The target is an XpsR family transcriptional regulator from Cupriavidus.

Target sequence: MGKWLNHQRIARIMAAARAQALGIRLDDNDWKAYYRDELYAPDGAQFKLNLFPLPVMLDGLTPWSKVFRGQSELVPKDRYLDLCRHGGRFRFLRTLCAHWRPKVVVCIGYRQADDFVRAFGLEQVACEERQLQPADQVRTLQIYKRDGTTWILCPALAGSAGLTSDVQLNAFGELLGASLAPSDFDHHRAAACGQGRLPESLNALLAGSASGGLPGGGYPAQRHHHPDLRDARQHRSDFVPQAM

Starting minibinder sequence: MLPVPPSIEKLARRIVAEFLGDDDDEDDIDINLYALENDDDDIYIGIFRDKSGDLYVLVLTDDGIEIGPILLA

Structure prediction before any mutation:
């Protein structure tokens, strides 16, 4: 499985969301343009992060405890997970949402639902389950609403139970787009306001976990070799590469 | 375990110095650097604290990817 597949699927979701919000027909190539031009834009419509920012190392990687042998806060791996849950990372994420007030938070990989609920303070919020429509196989979403923000916990973007088909990805994007306006996708509006690159609001937050949400690598190859899309990464992105 | 290249260490120290706003002491920055093997790129993890004791992560790759610093705790 290539390290870009997860990001391609995010681009498919977001292109479908944009088409829905704009009231236009989704074209077969819209996700490629979204991937190329929008997904990592510093003033773009979304911010991407992981609950657990350190990479999940697979295949050919040194064991966790050997890698971090000099860092007692991280060894064993369960201590690192506890540090994120209780030591500040999840509190930062909650503070981020309270400050930016995104319209939608997409939580990818709801096998980690307890961690998402803890990170975003949703323990007392009623959960609505909804089946994704139209879909070629049953996929269930878990939806939480509070204070004008909608949290949508969805399956991972990989695996047999994941959101992996074009039908599923487009349907999910259309659902997201129904909650968004055309102006939510407007780069130039944020840049032209004279307030720099800060968004007027954080319209979508894409959250994953190191263990389930995002594959290793995390970055498109073109960002590694091109001018200054790094500004978006450094300014607003919290993605950590995960080895595949 | 891979060693951390001197160029990566220098880059990491510069990034952390700029983040802390204490650019005079680049060589004095207390950062732990770790290297991880990856099929495409080697990944380097920097762990450091600010003056308040908050713990941060910096992620670097051989091809110039730069993530963070990210608050860990």
């Amino acid at each position: 499985m290539g390290k870009w597949l997860n990001h391609q699927r995010i681009a498919r979701i977001m292109a479908a969301a944009r088409a829905q919000a704009l009231g236009i027909r989704l074209d077969d190539n819209d996700w490629k343009a979204y991937y190329r031009d929008e997904l990592y834009a510093p003033d773009g419509a979304q911010f991407k992060l992981n609950l657990f920012p350190l990479p999940v190392m697979l295949d050919g990687l040194t064991p966790w405890s050997k890698v971090f042998r000099g860092q007692s806060e991280l060894v064993p791996k369960d201590r690192y997970l506890d540090l994120c849950r209780h030591g500040g990372r999840f509190r930062f994420l909650r503070t981020l949402c309270a400050h930016w007030r995104p319209k939608v938070v997409v939580c990818i990989g709801y096998r980690q639902a307890d961690d998402f609920v803890r990170a975003f303070g949703l323990e007392q919020v009623a959960c609505e389950e909804r089946q994704l429509q139209p879909a070629d196989q049953v996929r269930t979403l878990q939806i939480y609403k509070r204070d004008g923000t909608t949290w949508i916990l969805c399956p991972a973007l990989a695996g047999s139970a994941g959101l992996t088909s074009d039908v599923q990805l487009n349907a999910f994007g259309e659902l997201l787009g129904a909650s968004l306006a055309p102006s939510d996708f407007d780069h130039h509006r944020a840049a032209a306001c004279g307030q720099g690159r800060l968004p007027e609001s954080l319209n979508a937050l894409l959250a994953g976990s190191a263990s389930g949400g995002l594959p290793g690598g995390g970055y498109p190859a073109q960002r590694h070799h091109h001018p200054d899309l790094r500004d978006a990464r450094q300014h607003r992105s919290d993605f950590v590469p995960q080895a595949m | 375990m891979l060693p951390v290249p001197p160029s990566i260490e220098k880059l990491a120290r510069r990034i952390v110095a700029e983040f802390l706003g204490d650019d005079d002491d680049e060589d004095d920055i207390d950062i732990n650097l770790y290297a991880l093997e990856n099929d495409d790129d080697d990944i380097y993890i920097g762990i450091f604290r600010d003056k308040s004791g908050d713990l941060y992560v910096l992620v670097l790759t051989d091809d110039g990817i730069e993530i963070g610093p990210i608050l860990l705790a």

Every structure and every change in binding described here is a computed prediction, not a measurement.

In which direction does the binder swap S52->D push predicted binding, given that S52 sits in a loop with no lasting hold on the target? Nowhere; it stays about where it was. D52 finds no partner either, which probably explains why the added charge matters so little. The starting design remains the incumbent, the best so far.

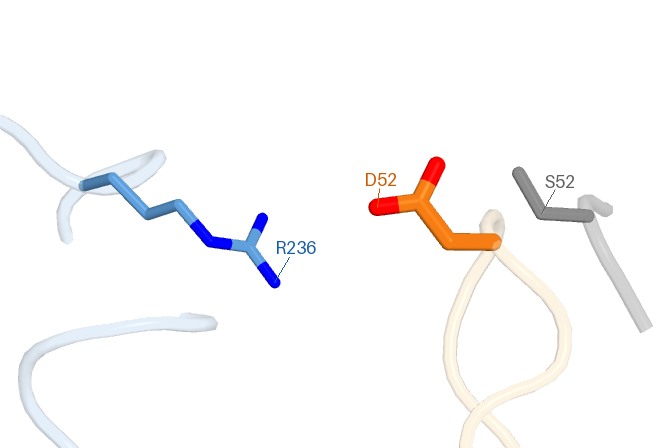
S52->D near target R236, with the old side chain in gray, the new one in orange and target residues in blue. Only one of the repeated predictions is pictured each time, with dashes for its possible hydrogen bonds; the description keeps to bonds found in a majority of the models.

How do L55->Y, V57->I and L72->I rate together? On the binder's third strand, L55 rests against target E73 and V57 against target L54. On the fourth, L72 meets target P53 and Y80 and shares a backbone hydrogen bond with R89. Harmful, most likely: the mutant is predicted to bind worse and is dropped. It has no reliable pose, so contacts cannot explain the loss or assign it to one swap.

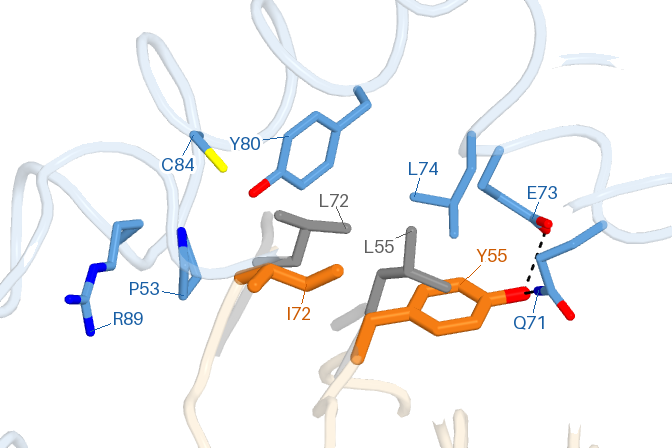
L72->I and L55->Y among target P53, E73, Y80 and R89.

Is it true that I70->S, which replaces a fourth-strand residue lying against target P53, weakens computed binding? No, this mutant is predicted to bind far more strongly, and it becomes the incumbent. S70 only grazes target P53 and R89, and the pose shifts. Removing a bulky, branched side chain may let the strand settle better, though no new contact accounts for so large a gain.

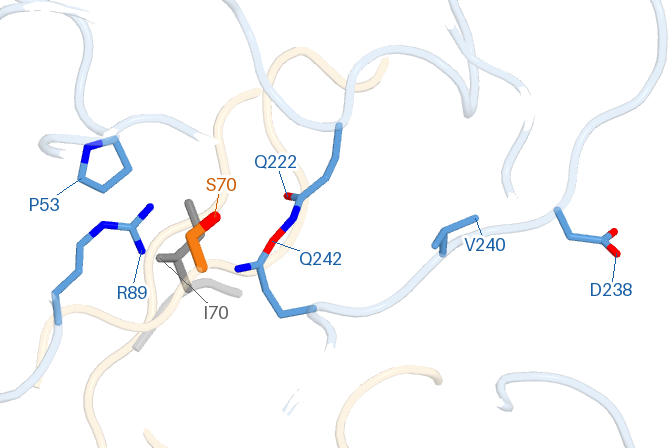
I70->S beside target P53 and R89.

Do N32->R, I65->E and E66->Q impair modelled binding? First-strand N32 hydrogen-bonds to target Q71. In a binder loop, I65 brushes target Q222 and F239, and E66 forms a salt bridge with R223. No; predicted binding is left about intact, and the incumbent stays. R32 bonds to the backbone of target G70, E65 lies against W4 and Y219, and Q66 just reaches G218. The new contacts may simply offset the lost ones.

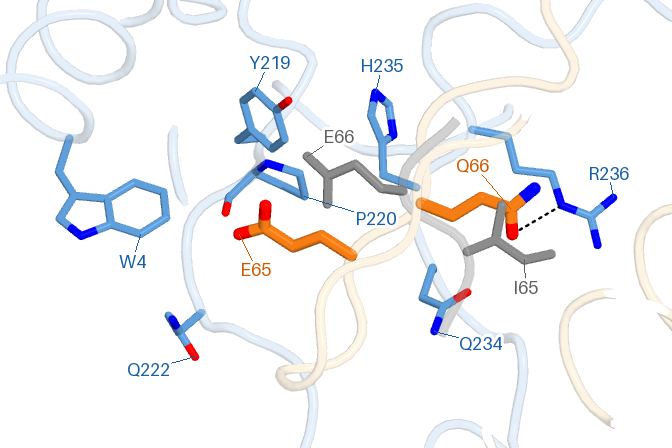
E66->Q and I65->E near target W4, Y219 and Q222.

Which way do E37->M, N38->D and L71->Y move computed binding? On the first strand, E37 has no steady partner and N38 skims target M57. Fourth-strand L71 sits against target F92, its backbone bonded to R89. Sharply downward, by prediction, so the swaps are discarded. No trustworthy pose emerges, leaving both the cause and each swap's share unknown.

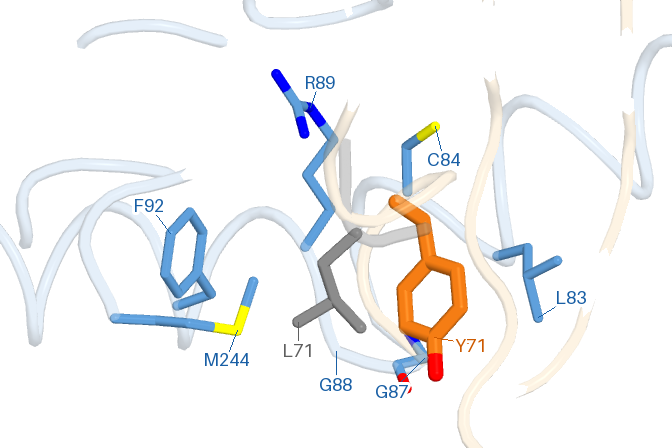
L71->Y laid onto the earlier pose, near target G88, R89 and F92.

How does L71->F rate alone, again replacing the leucine beside target F92? Neutral, most likely: predicted binding is comparable, and the incumbent holds. F71 keeps the backbone bond and spreads across target G88, R89 and F92. An aromatic ring evidently fits, so the previous mutant's loss more likely involves tyrosine's hydroxyl or the other two swaps.

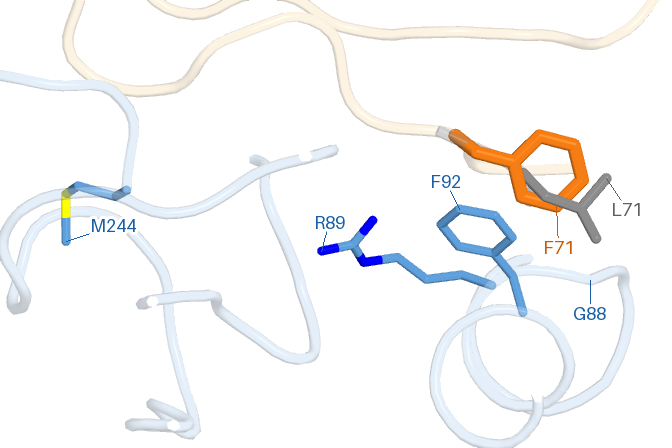
L71->F against target G88, R89 and F92.

Is a mutant with M1->F, P69->S and S70->G predicted to bind more poorly than the incumbent? The binder's M1 leans on target R69, its loop residue P69 has no regular contact, and S70 grazes target P53 and R89. Yes, its computed binding is weaker, and it is set aside. F1 still meets target R69, while S69 and G70 only brush R89. Losing a proline and gaining a glycine next door may leave the chain too flexible, but neither swap is tested alone.

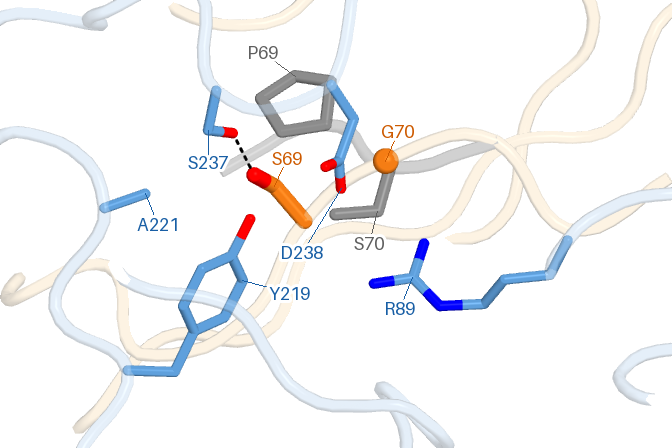
P69->S and S70->G near target R89, with the old binder laid onto the new pose.

Is modelled binding impaired by L36->Y, I67->D and L71->F? First-strand L36 touches target M57 and V67, loop residue I67 touches P53, and L71 still adjoins F92. No, predicted binding improves, and all three enter the incumbent. Y36 contacts target G60 and V67, D67 hydrogen-bonds to N50, and F71 covers G88, R89 and F92. Since L71->F was neutral alone, the gain probably involves the broader ring at 36, the polar bond at 67, or the swaps acting together.

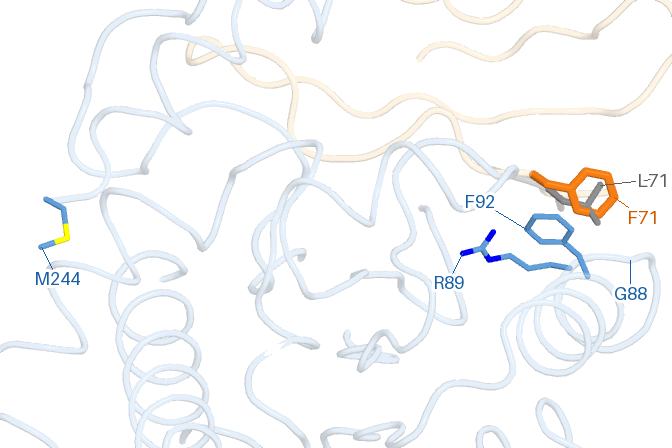
L71->F alongside target G88, R89 and F92.

In which direction do L11->I, R14->K and L72->S push computed binding? L11 and R14 lie in the binder's helix without steady target contacts, whereas L72 nestles among target P53, Y80 and L83 and pairs its backbone with R89. Steeply downward, the prediction says, and the mutant is dropped. I11 and K14 remain unengaged, while S72 loses all of leucine's contacts and merely skims target G88. Serine is probably too small and polar for this hydrophobic patch, although the helix swaps could also contribute.

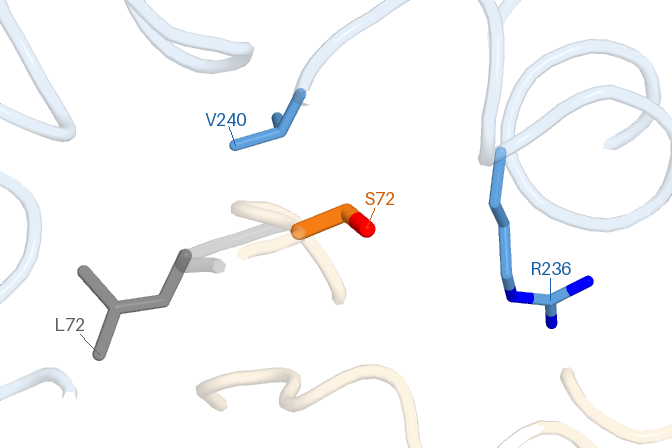
L72->S with target R236 and V240, the old binder laid onto the new pose.

How do V16->A, N38->E and S52->D rate? Helix residue V16 and loop residue S52 have no stable partners, and N38 lightly touches target G60. Beneficial, most likely: predicted binding rises, and this mutant is the new incumbent. A16 and D52 stay unengaged, and E38 brushes target M57 and L58. In the shifted pose, binder Y36 gains target M57, while binder D54 and Y56 form a salt bridge and a hydrogen bond with target R233. Any benefit seems indirect and cannot be credited to one swap.

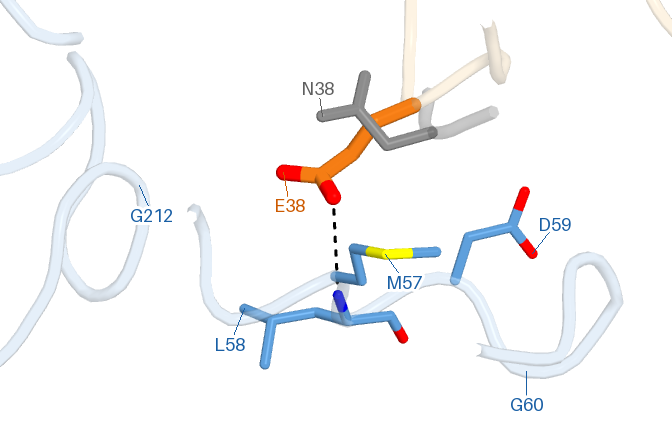
N38->E near target M57, L58 and G60.

Is it true that Y36->F, D50->Y and P69->N are expected to make a poorer binder? Y36 lies against target M57, T62 and V67, while second-strand D50 and loop residue P69 hold nothing consistently. Yes, predicted binding is far weaker, and the incumbent stays. The binder adopts a different pose, with F36 against target P55, L58, V67 and F68. Y50 has no partner, and N69 touches target P53 and bonds to the backbone of N50. The lost hydroxyl, charge or proline may have helped hold the earlier arrangement.

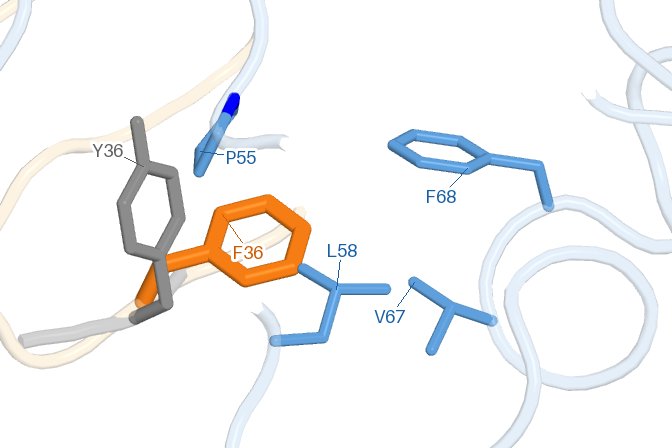
Y36->F among target P55, L58, V67 and F68, with the old binder laid onto the new pose.

Does D52->L, replacing a loop aspartate with no steady target contact, impair computed binding? No; predicted binding is about the same, and D52 is kept. L52 is equally unattached, so this position seems tolerant. Binder D54 and Y56 lose their bonds to target R233 as Y56 settles against R223, suggesting that those bonds are replaceable.

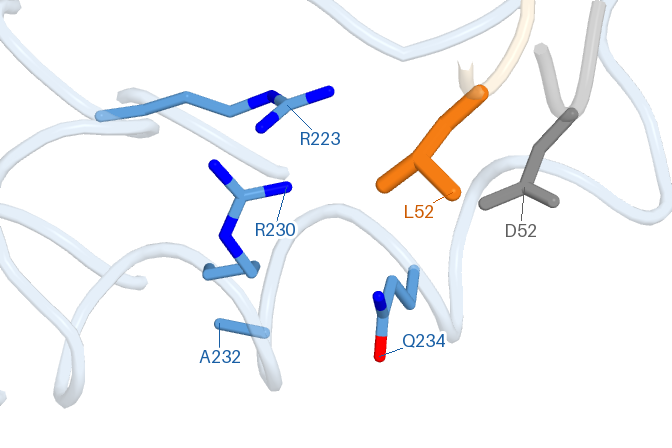
D52->L near target R223, R230 and Q234.

Which way does modelled binding go with I45->S, I47->M and V57->I? On the second strand, I45 covers target L54, P55 and F68, and I47 meets Q71 and L74. On the third, V57 touches target P53 and L54. Downward, by prediction, so none is kept. M47 and I57 retain the old partners, with M47 adding target E73, but S45 only grazes L54 and P55. The bonds to R233 also go. Lost hydrophobic cover at 45 is the likeliest cause, though it is not isolated.

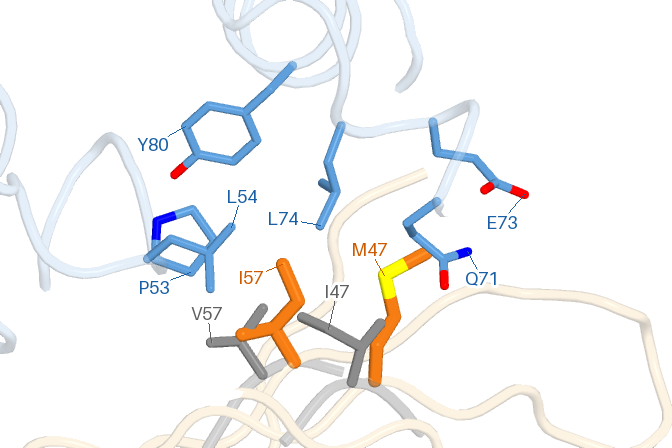
I47->M and V57->I among target P53, L54, Q71, E73 and L74.

How do F19->R, L55->I and S70->A rate? Helix residue F19 has no lasting target contact, L55 rests on target E73, and S70 skims P53 and R89. Harmful, most likely: predicted binding falls, and the incumbent stands. R19 just reaches target G194, I55 keeps E73, and A70 sits against P53. Binder I47 trades target L74 for F68, and the R233 bonds disappear. The contacts single out no cause, though F19 may support the binder's own fold.

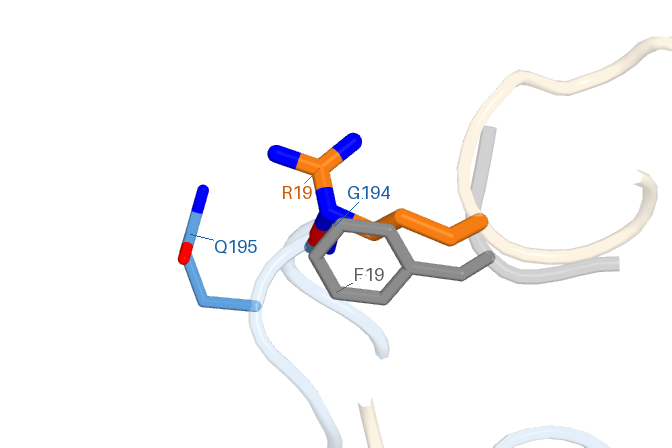
F19->R near target G194 and Q195, with the old binder laid onto the new pose.

Is a mutant carrying A35->K, V59->I and F71->W expected to bind more poorly? First-strand A35 brushes target V67, third-strand V59 contacts P55, and F71 now spans G88, R89, F92 and R233. Yes, it is predicted to bind worse and is not kept. K35 has no steady partner, I59 retains target P55, and W71 keeps phenylalanine's contacts except R233. Binder D67 also loses a hydrogen bond it had come to make with target S211. The larger side chains may nudge the binder out of place, but their effects cannot be separated.

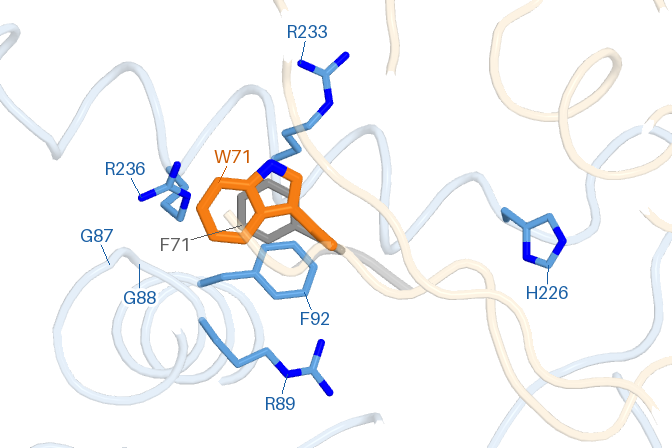
F71->W beside target G88, R89, F92 and R233.

The best design overall carries V16->A, L36->Y, N38->E, S52->D, I67->D, I70->S and L71->F. It has a confidently modelled interface and is predicted to bind far better than the start.

Final sequence: MLPVPPSIEKLARRIAAEFLGDDDDEDDIDINLYAYEEDDDDIYIGIFRDKDGDLYVLVLTDDGIEDGPSFLA

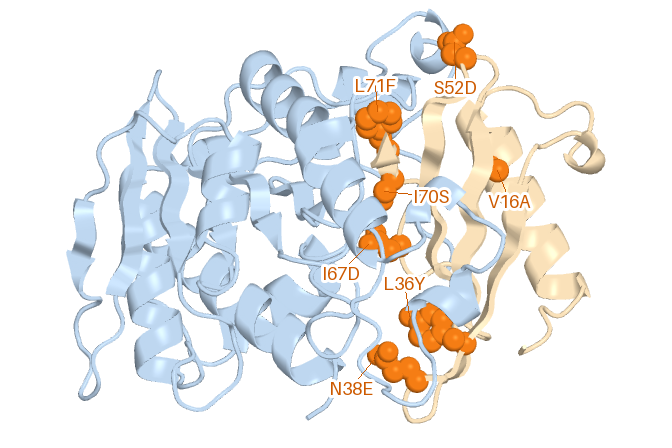
The final complex, with the target in pale blue, the binder in pale orange and the changed side chains as orange spheres.

What does this target want from a binder? The predictions favor strands that lay hydrophobic side chains over its nonpolar surface: binder I45, V57 and V59 over target P53, L54, P55 and F68, I47 against L74, and L72 among P53, Y80 and L83. Leucine or phenylalanine suits position 71, beside target F92, and the binder's backbone at 71 and 72 bonds to target R89. Binder tyrosines 34 and 36 flank target V67. Polar links complete the interface, from binder N32 and Y34 to target Q71, R49 to E73, D67 to S211 and, less essentially, D54 and Y56 to R233.

The clearest preference is for serine over isoleucine at binder position 70, while position 52 accepts varied chemistry. The predictions discourage serine at 45 or 72, glycine or alanine at 70, tyrosine or tryptophan at 71, and replacing L55, V57 or P69, although each of these warnings comes from mutants with several swaps.